# Binder Replacements on the Surface of YncA

The binder covers a strongly charged surface of the target, the L-amino acid N-acyltransferase YncA from Actinomycetes, with a few greasy patches set among the charges. The binder is a small helical protein of 92 residues.

Target sequence: MTSVIARDATEADAELLLAWRNDPATRQASRSTDVIDPDSHLRWLRGVLAAPGRILLVLEEAGKPVGTVRFDDEGGREWEVSITLAPESRGRGLARPVLDAGERTLAARTDAVAVLAAVHEENAASAALFERAGYLEVAPPADGFRRLRKTLH

Starting binder sequence: MRLAERLEDRLDSDELRRVLRALEAAMESPNKREALRRVMRRYPRNPLRLFRRLKEIAEAEGDDEMMEEVIRIEDEVMDVYYGNSAELNGDE

Structure prediction before any mutation:
């Protein structure tokens, strides 16, 4: 099993996370050449870090950041997950260890009973990740998104 | 007054006008996050470029109220944009 360790994101991560989002391969995949503005990114990051119903984790492999997991409190002890891998970490099977480490952190810190994921129906890689991780579809696809849920124990 | 009504003649693209109207409608939705996801899917090309333009207009006019509203909408869109798992393509 790949050893991936979670830590809280801080403002010191701003440039790293922005670089991941502005990566040329990532922008090419979105069919856009626009870069995210640094001030908008920093304002977003500060807001997430200050909000008690939001958890943003940086996942590290041997001390090197490889991805993030964000959890947003949706009420009812359910949290929605968002996951990103560093561009250089893709294709290495790291999405599952990153997701697993995030889920363990959420379970250790909160009274969460379930995790929710909204996956674009054309995103087979994300769907496969969540399905292999034990998420189950809990509603028909709506507006182009599949809605998946995993009960935490 | 809605930003779209105030700015319709100052945006130089029909697409940007449609995106702005759709975003404002989404911000009024009881399922705001889901509504914003729908807008981002329908208009995948450069909705973030809209916010750059809107902030330029608000700054040029010294309109602090407009700037605050643009920023409020942008922050919600950034949450959806960063919540997209598209960056997982090619892994698992």
């Amino acid at each position: 099993m790949t050893s991936v360790i979670a830590r809280d994101a801080t403002e010191a991560d701003a440039e790293l996370l922005l670089a991941w989002r502005n990566d040329p391969a990532t922008r090419q995949a979105s069919r856009s050449t626009d870069v995210i503005d640094p001030d908008s990114h920093l304002r977003w990051l500060r807001g997430v870090l200050a909000a008690p119903g939001r958890i943003l984790l940086v996942l590290e492999e041997a001390g090197k950041p490889v991805g993030t997991v964000r959890f947003d409190d949706e009420g009812g002890r359910e949290w929605e997950v968002s996951i990103t891998l560093a561009p250089e970490s893709r294709g290495r099977g790291l999405a599952r260890p990153v997701l697993d480490a995030g889920e363990r952190t959420l379970a250790a810190r909160t009274d969460a009973v379930a995790v929710l994921a909204a996956v674009h129906e054309e995103n087979a890689a994300s769907a496969a990740l969540f399905e292999r991780a034990g998420y189950l579809e809990v509603a028909p696809p709506a507006d182009g998104f599949r809605r998946l849920r995993k009960t935490l124990h | 007054m809605r930003l779209a009504e105030r700015l319709e003649d100052r945006l130089d693209s029909d697409e940007l006008r449609r995106v702005l109207r759709a975003l404002e409608a989404a911000m009024e939705s009881p399922n705001k996050r889901e509504a914003l996801r729908r807008v981002m899917r329908r208009y995948p090309r450069n909705p973030l470029r809209l916010f750059r333009r809107l902030k330029e207009i608000a700054e040029a006019e010294g309109d602090d109220e407009m700037m605050e509203e643009v920023i409020r909408i942008e922050d919600e869109v950034m949450d959806v944009y960063y919540g997209n798992s598209a960056e997982l393509n090619g892994d698992e």

On the target, acidic D72, E74, E80, E121 and D143 face arginines on the binder's helix 3. Basic R21, R43 and R54 lie near acidic residues of the binder's helix 5, beside W44 and H41. The binder's C-terminal loop runs past I83, L85 and S126. Each design below is compared with the template, the best design up to that point. Structures and outcomes alike are computed; no experiment has yet tested any of these effects.

## 1. D91->S

Binder residue D91 sits in the C-terminal loop, where it packs on target L85 and G93 and hydrogen-bonds to the backbone of G91, R92, G93 and A95. Introduce D91->S and what you get is no shift in predicted binding, so the template stays. S91 makes no steady contact with the target. The lost hydrogen bonds were probably worth little, perhaps because they lie at the edge of the interface.

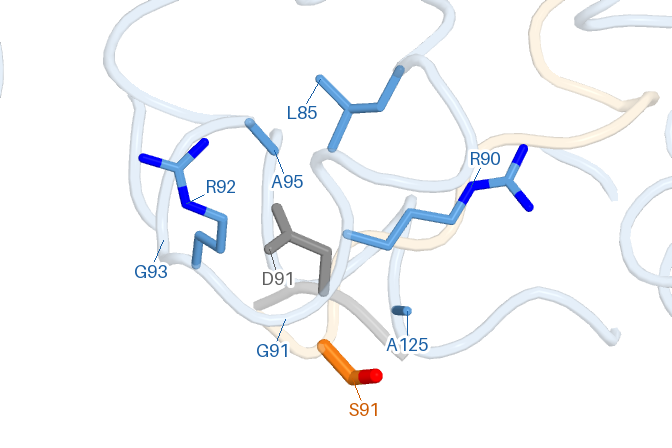
Close-up of D91->S near target residues L85, R90 to G93, A95 and A125, with the old side chain gray, the new one orange and the target blue. In every panel, a dashed line is a polar contact in that particular model; the text counts only contacts that most of the models share.

## 2. E34->H

E34, on helix 3, forms a salt bridge with target R147. In the event of E34->H, predicted affinity for the target will probably stay put, and the template is unchanged. H34 only grazes D143 and R147. The salt bridge appears dispensable here; elsewhere L88 gains packing on L129, which may compensate.

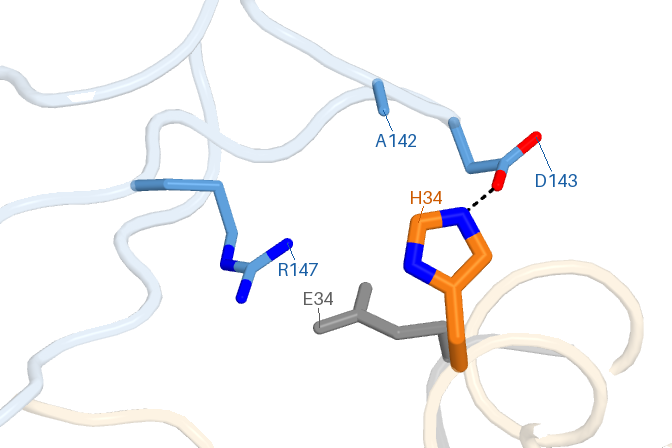
Close-up of E34->H with target residues A142, D143 and R147.

## 3. I71->T with Y82->A

Both residues are on helix 5. I71 packs on target R43; Y82 packs on R21, I36, H41 and W44, with hydrogen bonds to R21 (through its backbone) and H41. Following this double replacement, the binder is predicted to bind the target as strongly as before. The template is kept. T71 still packs on R43, while A82 has only a slight contact with S30. M78 and N84 pick up new hydrogen bonds, which may offset the lost aromatic ring.

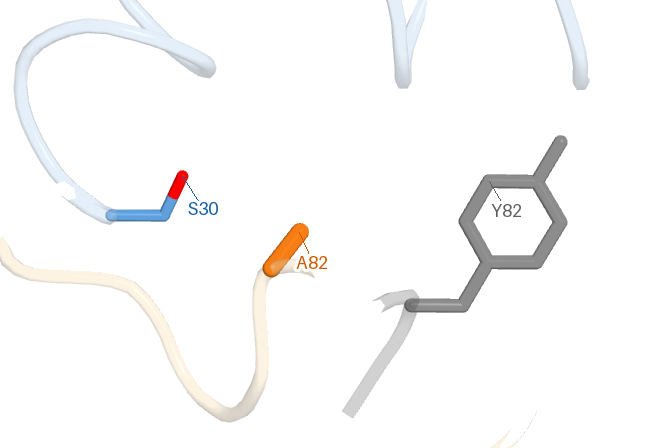
Close-up of Y82->A with target residue S30, the old binder laid onto the new pose.

## 4. R52->V

R52, on helix 4, forms a salt bridge with target D34. It is R52->V whose consequences for binding are reported here: predicted binding holds, and the template stands. V52 has no steady contact with the target. R49 also pairs with D34 in the template, so this charge is probably redundant.

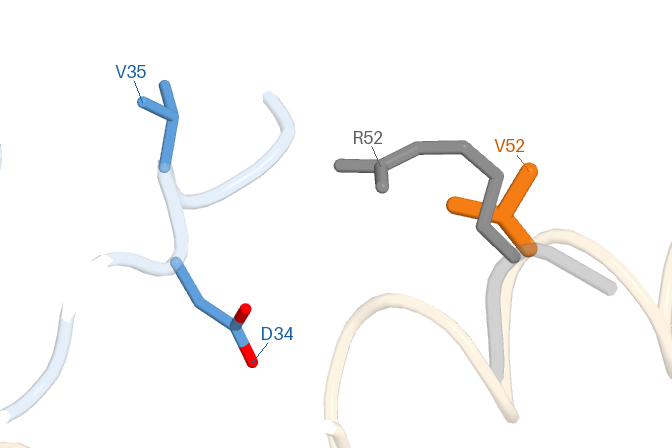
Close-up of R52->V with target residues D34 and V35.

## 5. Y82->L

Here Y82->L is examined on its own, at the helix 5 position that touches R21, I36, H41 and W44. Predicted binding to the target is unaffected by it, and the template remains. L82 still packs on R21, I36 and W44 but gives up the hydrogen bonds. Greasy contact seems sufficient at this spot.

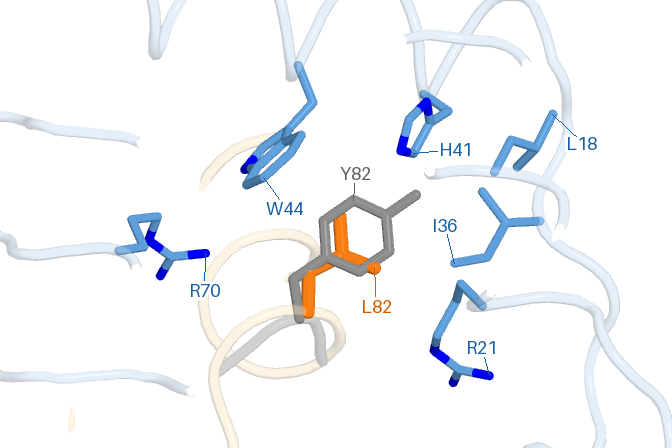
Close-up of Y82->L with target residues L18, R21, I36, H41, W44 and R70.

## 6. D79->S with Y82->E

D79, on helix 5, hydrogen-bonds to target W44, forms a salt bridge with R54 and makes a backbone hydrogen bond to R70. Y82 is the same tyrosine as before. Introduce the pair and what you get is a decline in predicted binding; the template is retained. S79 keeps only a backbone hydrogen bond, to R54, and E82 has no steady contact. The loss of a negative charge facing R54 may contribute, but the two effects are not separated.

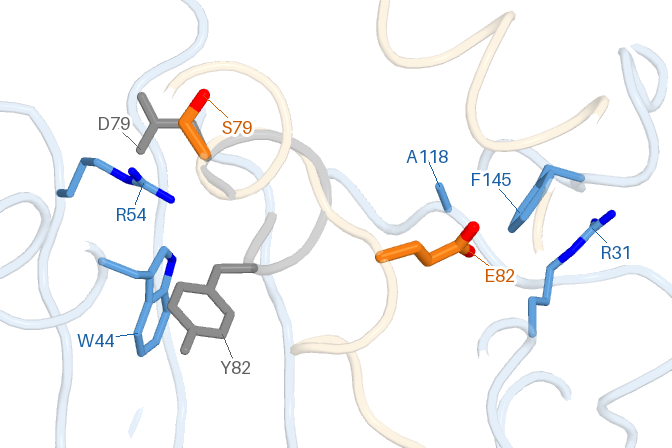
Close-up of Y82->E and D79->S with target residues R31, W44, R54, A118 and F145, the old binder laid onto the new pose.

## 7. Y81->Q with Y82->P

Y81 packs on target I36, next to Y82 and its cluster of contacts. In the event of this double replacement, predicted affinity for the target will probably decrease, so the template is not replaced. Q81 merely brushes R70, and P82 brushes R70 and S82. Proline fits poorly within a helix, which is a likely cause, though Y81->Q may share the blame.

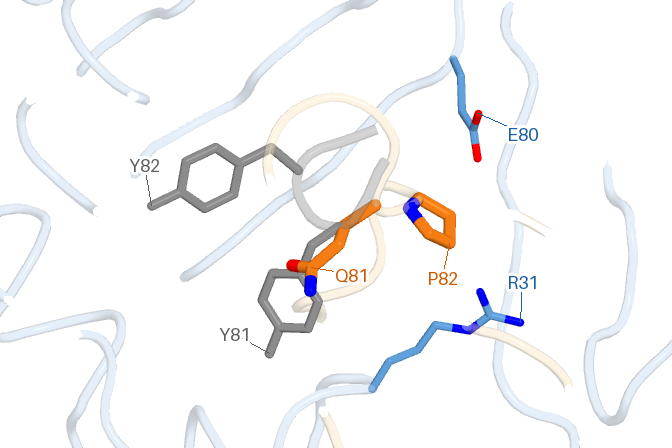
Close-up of Y82->P and Y81->Q with target residues R31 and E80, the old binder laid onto the new pose.

## 8. D75->N

D75, on helix 5, packs on target R43 and forms a salt bridge with it. Following D75->N, the binder is predicted to bind the target more strongly, and this design becomes the template. N75 has only light contact with R43 and W44, so the local contacts do not explain the gain. N84 now hydrogen-bonds to the backbone of V81, I83 and A118, which may help.

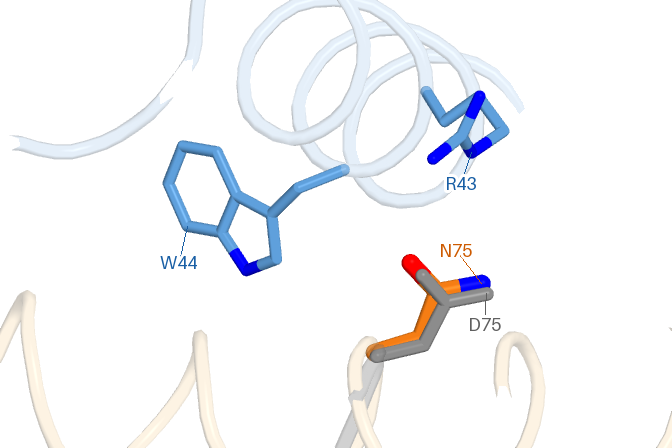
Close-up of D75->N with target residues R43 and W44.

## 9. R49->F

In the new template, R49 on helix 4 lies only loosely against target D34. It is R49->F whose consequences for binding are reported here: predicted binding holds, and the template carries on. F49 touches D34 just as lightly. With so little contact before or after, a small effect is unsurprising.

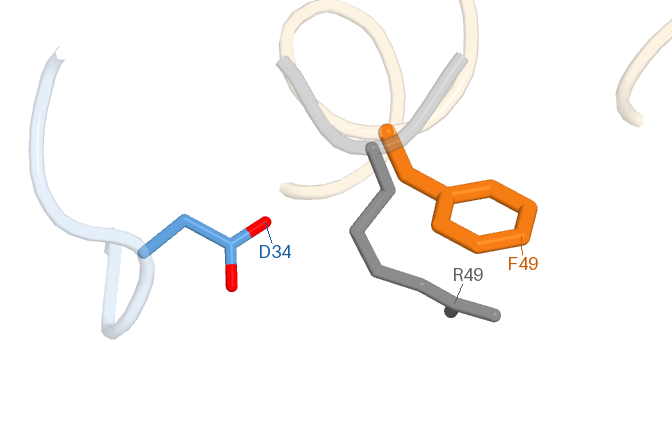
Close-up of R49->F with target residue D34.

## 10. E34->R with E87->D

E34 packs on target R147 and pairs with it, but also lies near the like charge of D143. E87, in the C-terminal loop, packs on T26. Here the two replacements are examined together. Predicted binding to the target is unaffected by them, and the template stays. R34 now sits near the like charge of R147, while D87 forms a salt bridge with R90. These changes may cancel out.

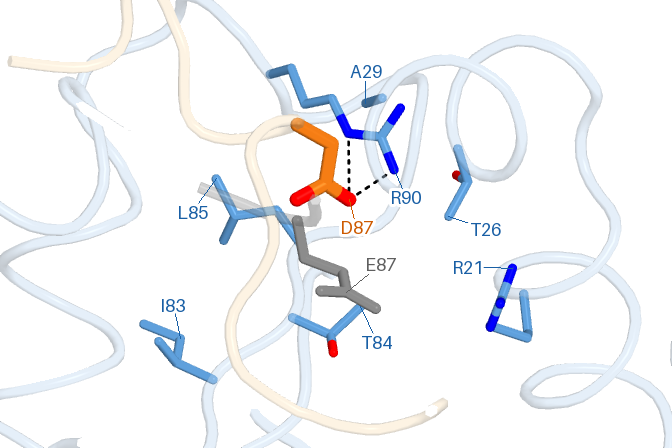
Close-up of E87->D with target residues R21, T26, A29, I83, T84, L85 and R90.

## 11. R33->E with E92->A

R33, on helix 3, packs on target D72 and forms salt bridges with D72 and E74. E92, near the C-terminus, just reaches R90 and G91. Introduce both replacements and what you get is a decline in predicted binding, leaving the template as it was. E33 lies near E74 and E80, and A92 packs on A125. Repulsion between like charges around E33 is the likelier cause, but the pair is not separated.

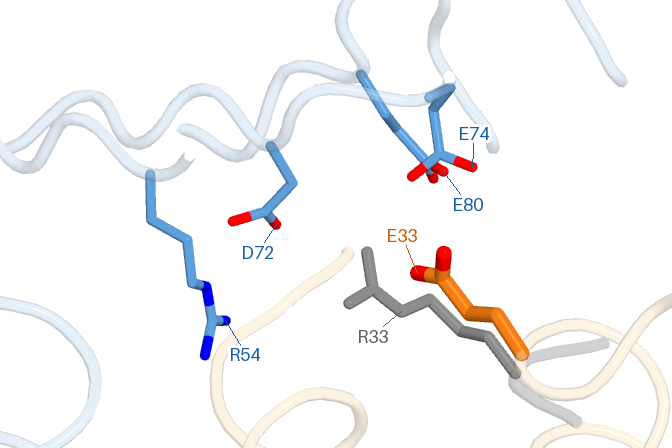
Close-up of R33->E with target residues R54, D72, E74 and E80.

## 12. E87->R with L88->E

Both residues are in the C-terminal loop: E87 packs on target T26, and L88 on I83 and S126. In the event of this double replacement, predicted affinity for the target will probably stay put, and the template persists. R87 hydrogen-bonds to the backbone of E122. E88 forms a salt bridge with R21, which may make up for the lost greasy packing.

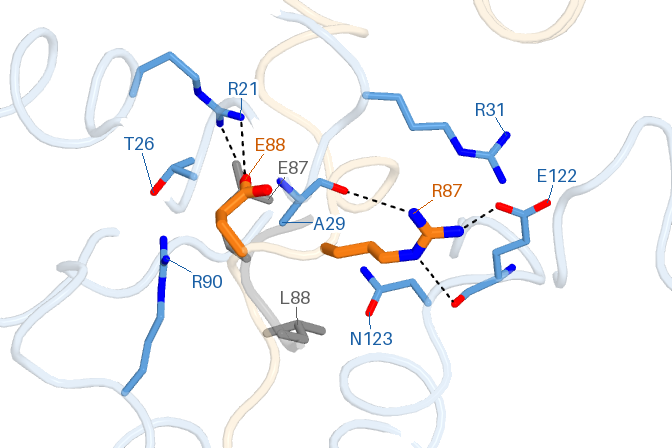
Close-up of L88->E and E87->R with target residues R21, T26, A29, R31, R90, E122 and N123, the old binder laid onto the new pose.

## 13. I71->E with A86->W

I71 packs on target R43 from helix 5, and A86, in the C-terminal loop, lies lightly against S30 and N123. Following this double replacement, the binder is predicted to bind the target more strongly, and the design becomes the template. E71 keeps the packing on R43 and adds a salt bridge; W86 makes only slight contact with H120. The new charge pair is a plausible source of the gain, but neither replacement is tested alone.

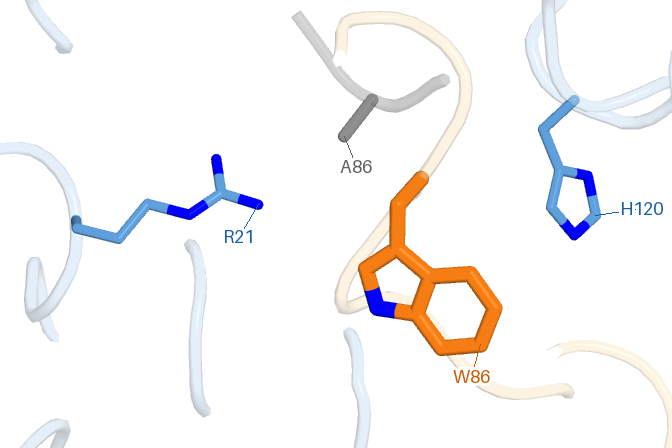
Close-up of A86->W with target residues R21 and H120, the old binder laid onto the new pose.

## 14. E87->F

In the current template, E87 makes faint contact with target H120 and N123. It is E87->F whose consequences for binding are reported here: predicted binding holds, and the template is kept. F87 packs on T26 and R90, and its backbone hydrogen-bonds to N123. The added contacts bring no visible benefit, and nothing in them says why.

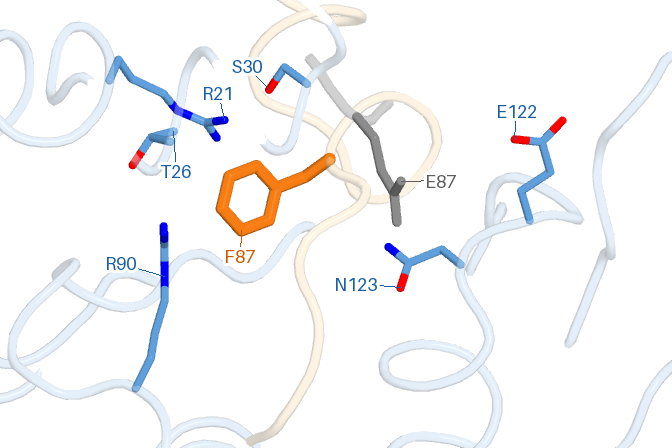
Close-up of E87->F with target residues R21, T26, S30, R90, E122 and N123.

## 15. D91->V

D91 now has no steady contact with the target. Here D91->V is examined. Predicted binding to the target is enhanced by it, and the design becomes the template. V91 packs on I83, A125, S126 and L129. A greasy side chain probably suits this largely nonpolar patch better than a charged one.

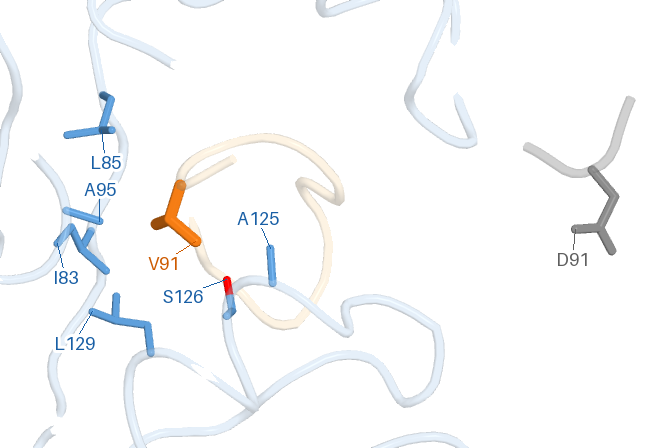
Close-up of D91->V with target residues I83, L85, A95, A125, S126 and L129, the old binder laid onto the new pose.

## 16. L88->E

L88, in the C-terminal loop, packs on target H120 and N123 in this template. Introduce L88->E, this time alone, and what you get is a decline in predicted binding; the template does not change. E88 finds no steady contact, and no salt bridge with R21 as in design 12. Lost packing without a replacement partner is the likely reason.

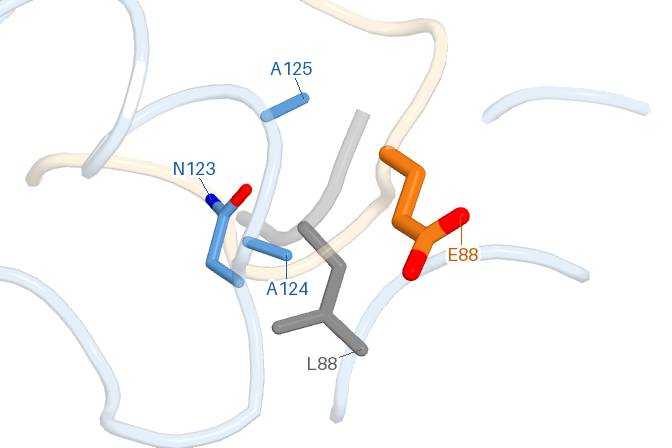
Close-up of L88->E with target residues N123, A124 and A125, the old binder laid onto the new pose.

## 17. N84->S

N84, at the start of the C-terminal loop, hydrogen-bonds to the backbone of target I83 and to S126, packs on F130, and makes backbone hydrogen bonds with H120 and N123. In the event of N84->S, predicted affinity for the target will probably decrease by a large margin, and the template stays. S84 packs on S82 and I83, but the hydrogen bonds are gone. The shorter side chain probably cannot replace them.

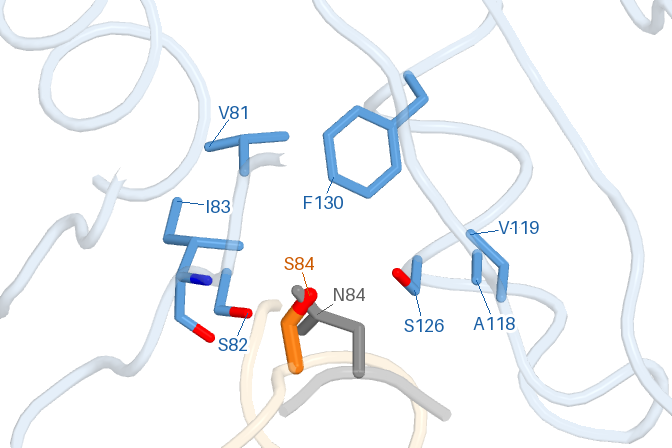
Close-up of N84->S with target residues V81, S82, I83, A118, V119, S126 and F130.

## 18. P44->A

P44, in the loop between helices 3 and 4, comes just within reach of target R31. Following P44->A, the binder is predicted to bind the target more weakly, and the template is unchanged. A44 has no steady contact. So small a contact hardly explains the drop; losing proline's stiffness in the loop is one possibility.

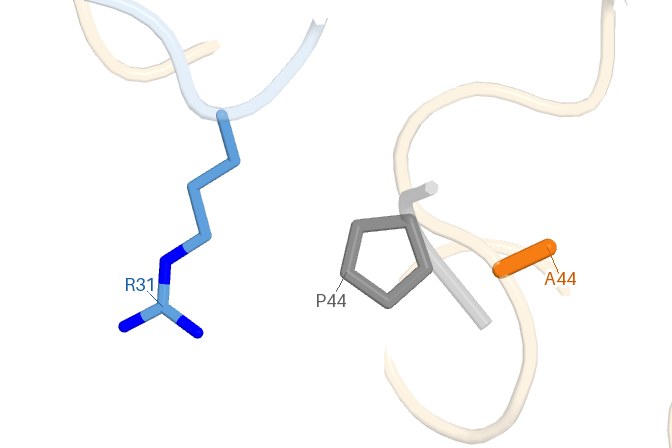
Close-up of P44->A with target residue R31.

## The best design

The best design overall is the one reached with D91->V, which also carries D75->N, I71->E and A86->W. Its predicted binding is far better than that of the starting binder.

Final binder sequence: MRLAERLEDRLDSDELRRVLRALEAAMESPNKREALRRVMRRYPRNPLRLFRRLKEIAEAEGDDEMMEEVERIENEVMDVYYGNSWELNGVE

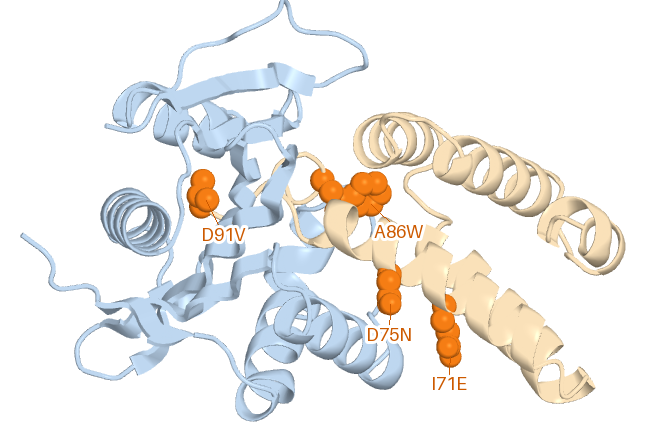
The whole final complex, with the target pale blue, the binder pale orange and the side chains that differ from the start as orange spheres.

## What this target wants from a binder

The predictions favor matching the target's charges selectively. On helix 3, a positive side chain at position 33 suits D72 and E74, and the design with glutamate there fares worse, though E92 changes with it. On helix 5, acidic residues suit the basic side: D79 faces R54 and R70, while E71 and E74 pair with R43. The evidence for 71 and 79 comes from double replacements. More charge is not always better, since D75->N gains while giving up a salt bridge.

The C-terminal loop matters most clearly. N84 is best left as asparagine, whose hydrogen bonds accompany the largest single loss when it is replaced. Position 91 favors a greasy side chain such as valine against I83, A125 and L129. Position 88 favors leucine, unless an acidic replacement can reach R21.

Other positions are forgiving. Position 82 accepts tyrosine, leucine and, alongside I71->T, alanine; glutamate and proline appear only in weaker pairs and are best avoided. Positions 34, 49, 52 and 87 tolerate the changes tried. P44 is worth keeping, even though its contacts do not show why.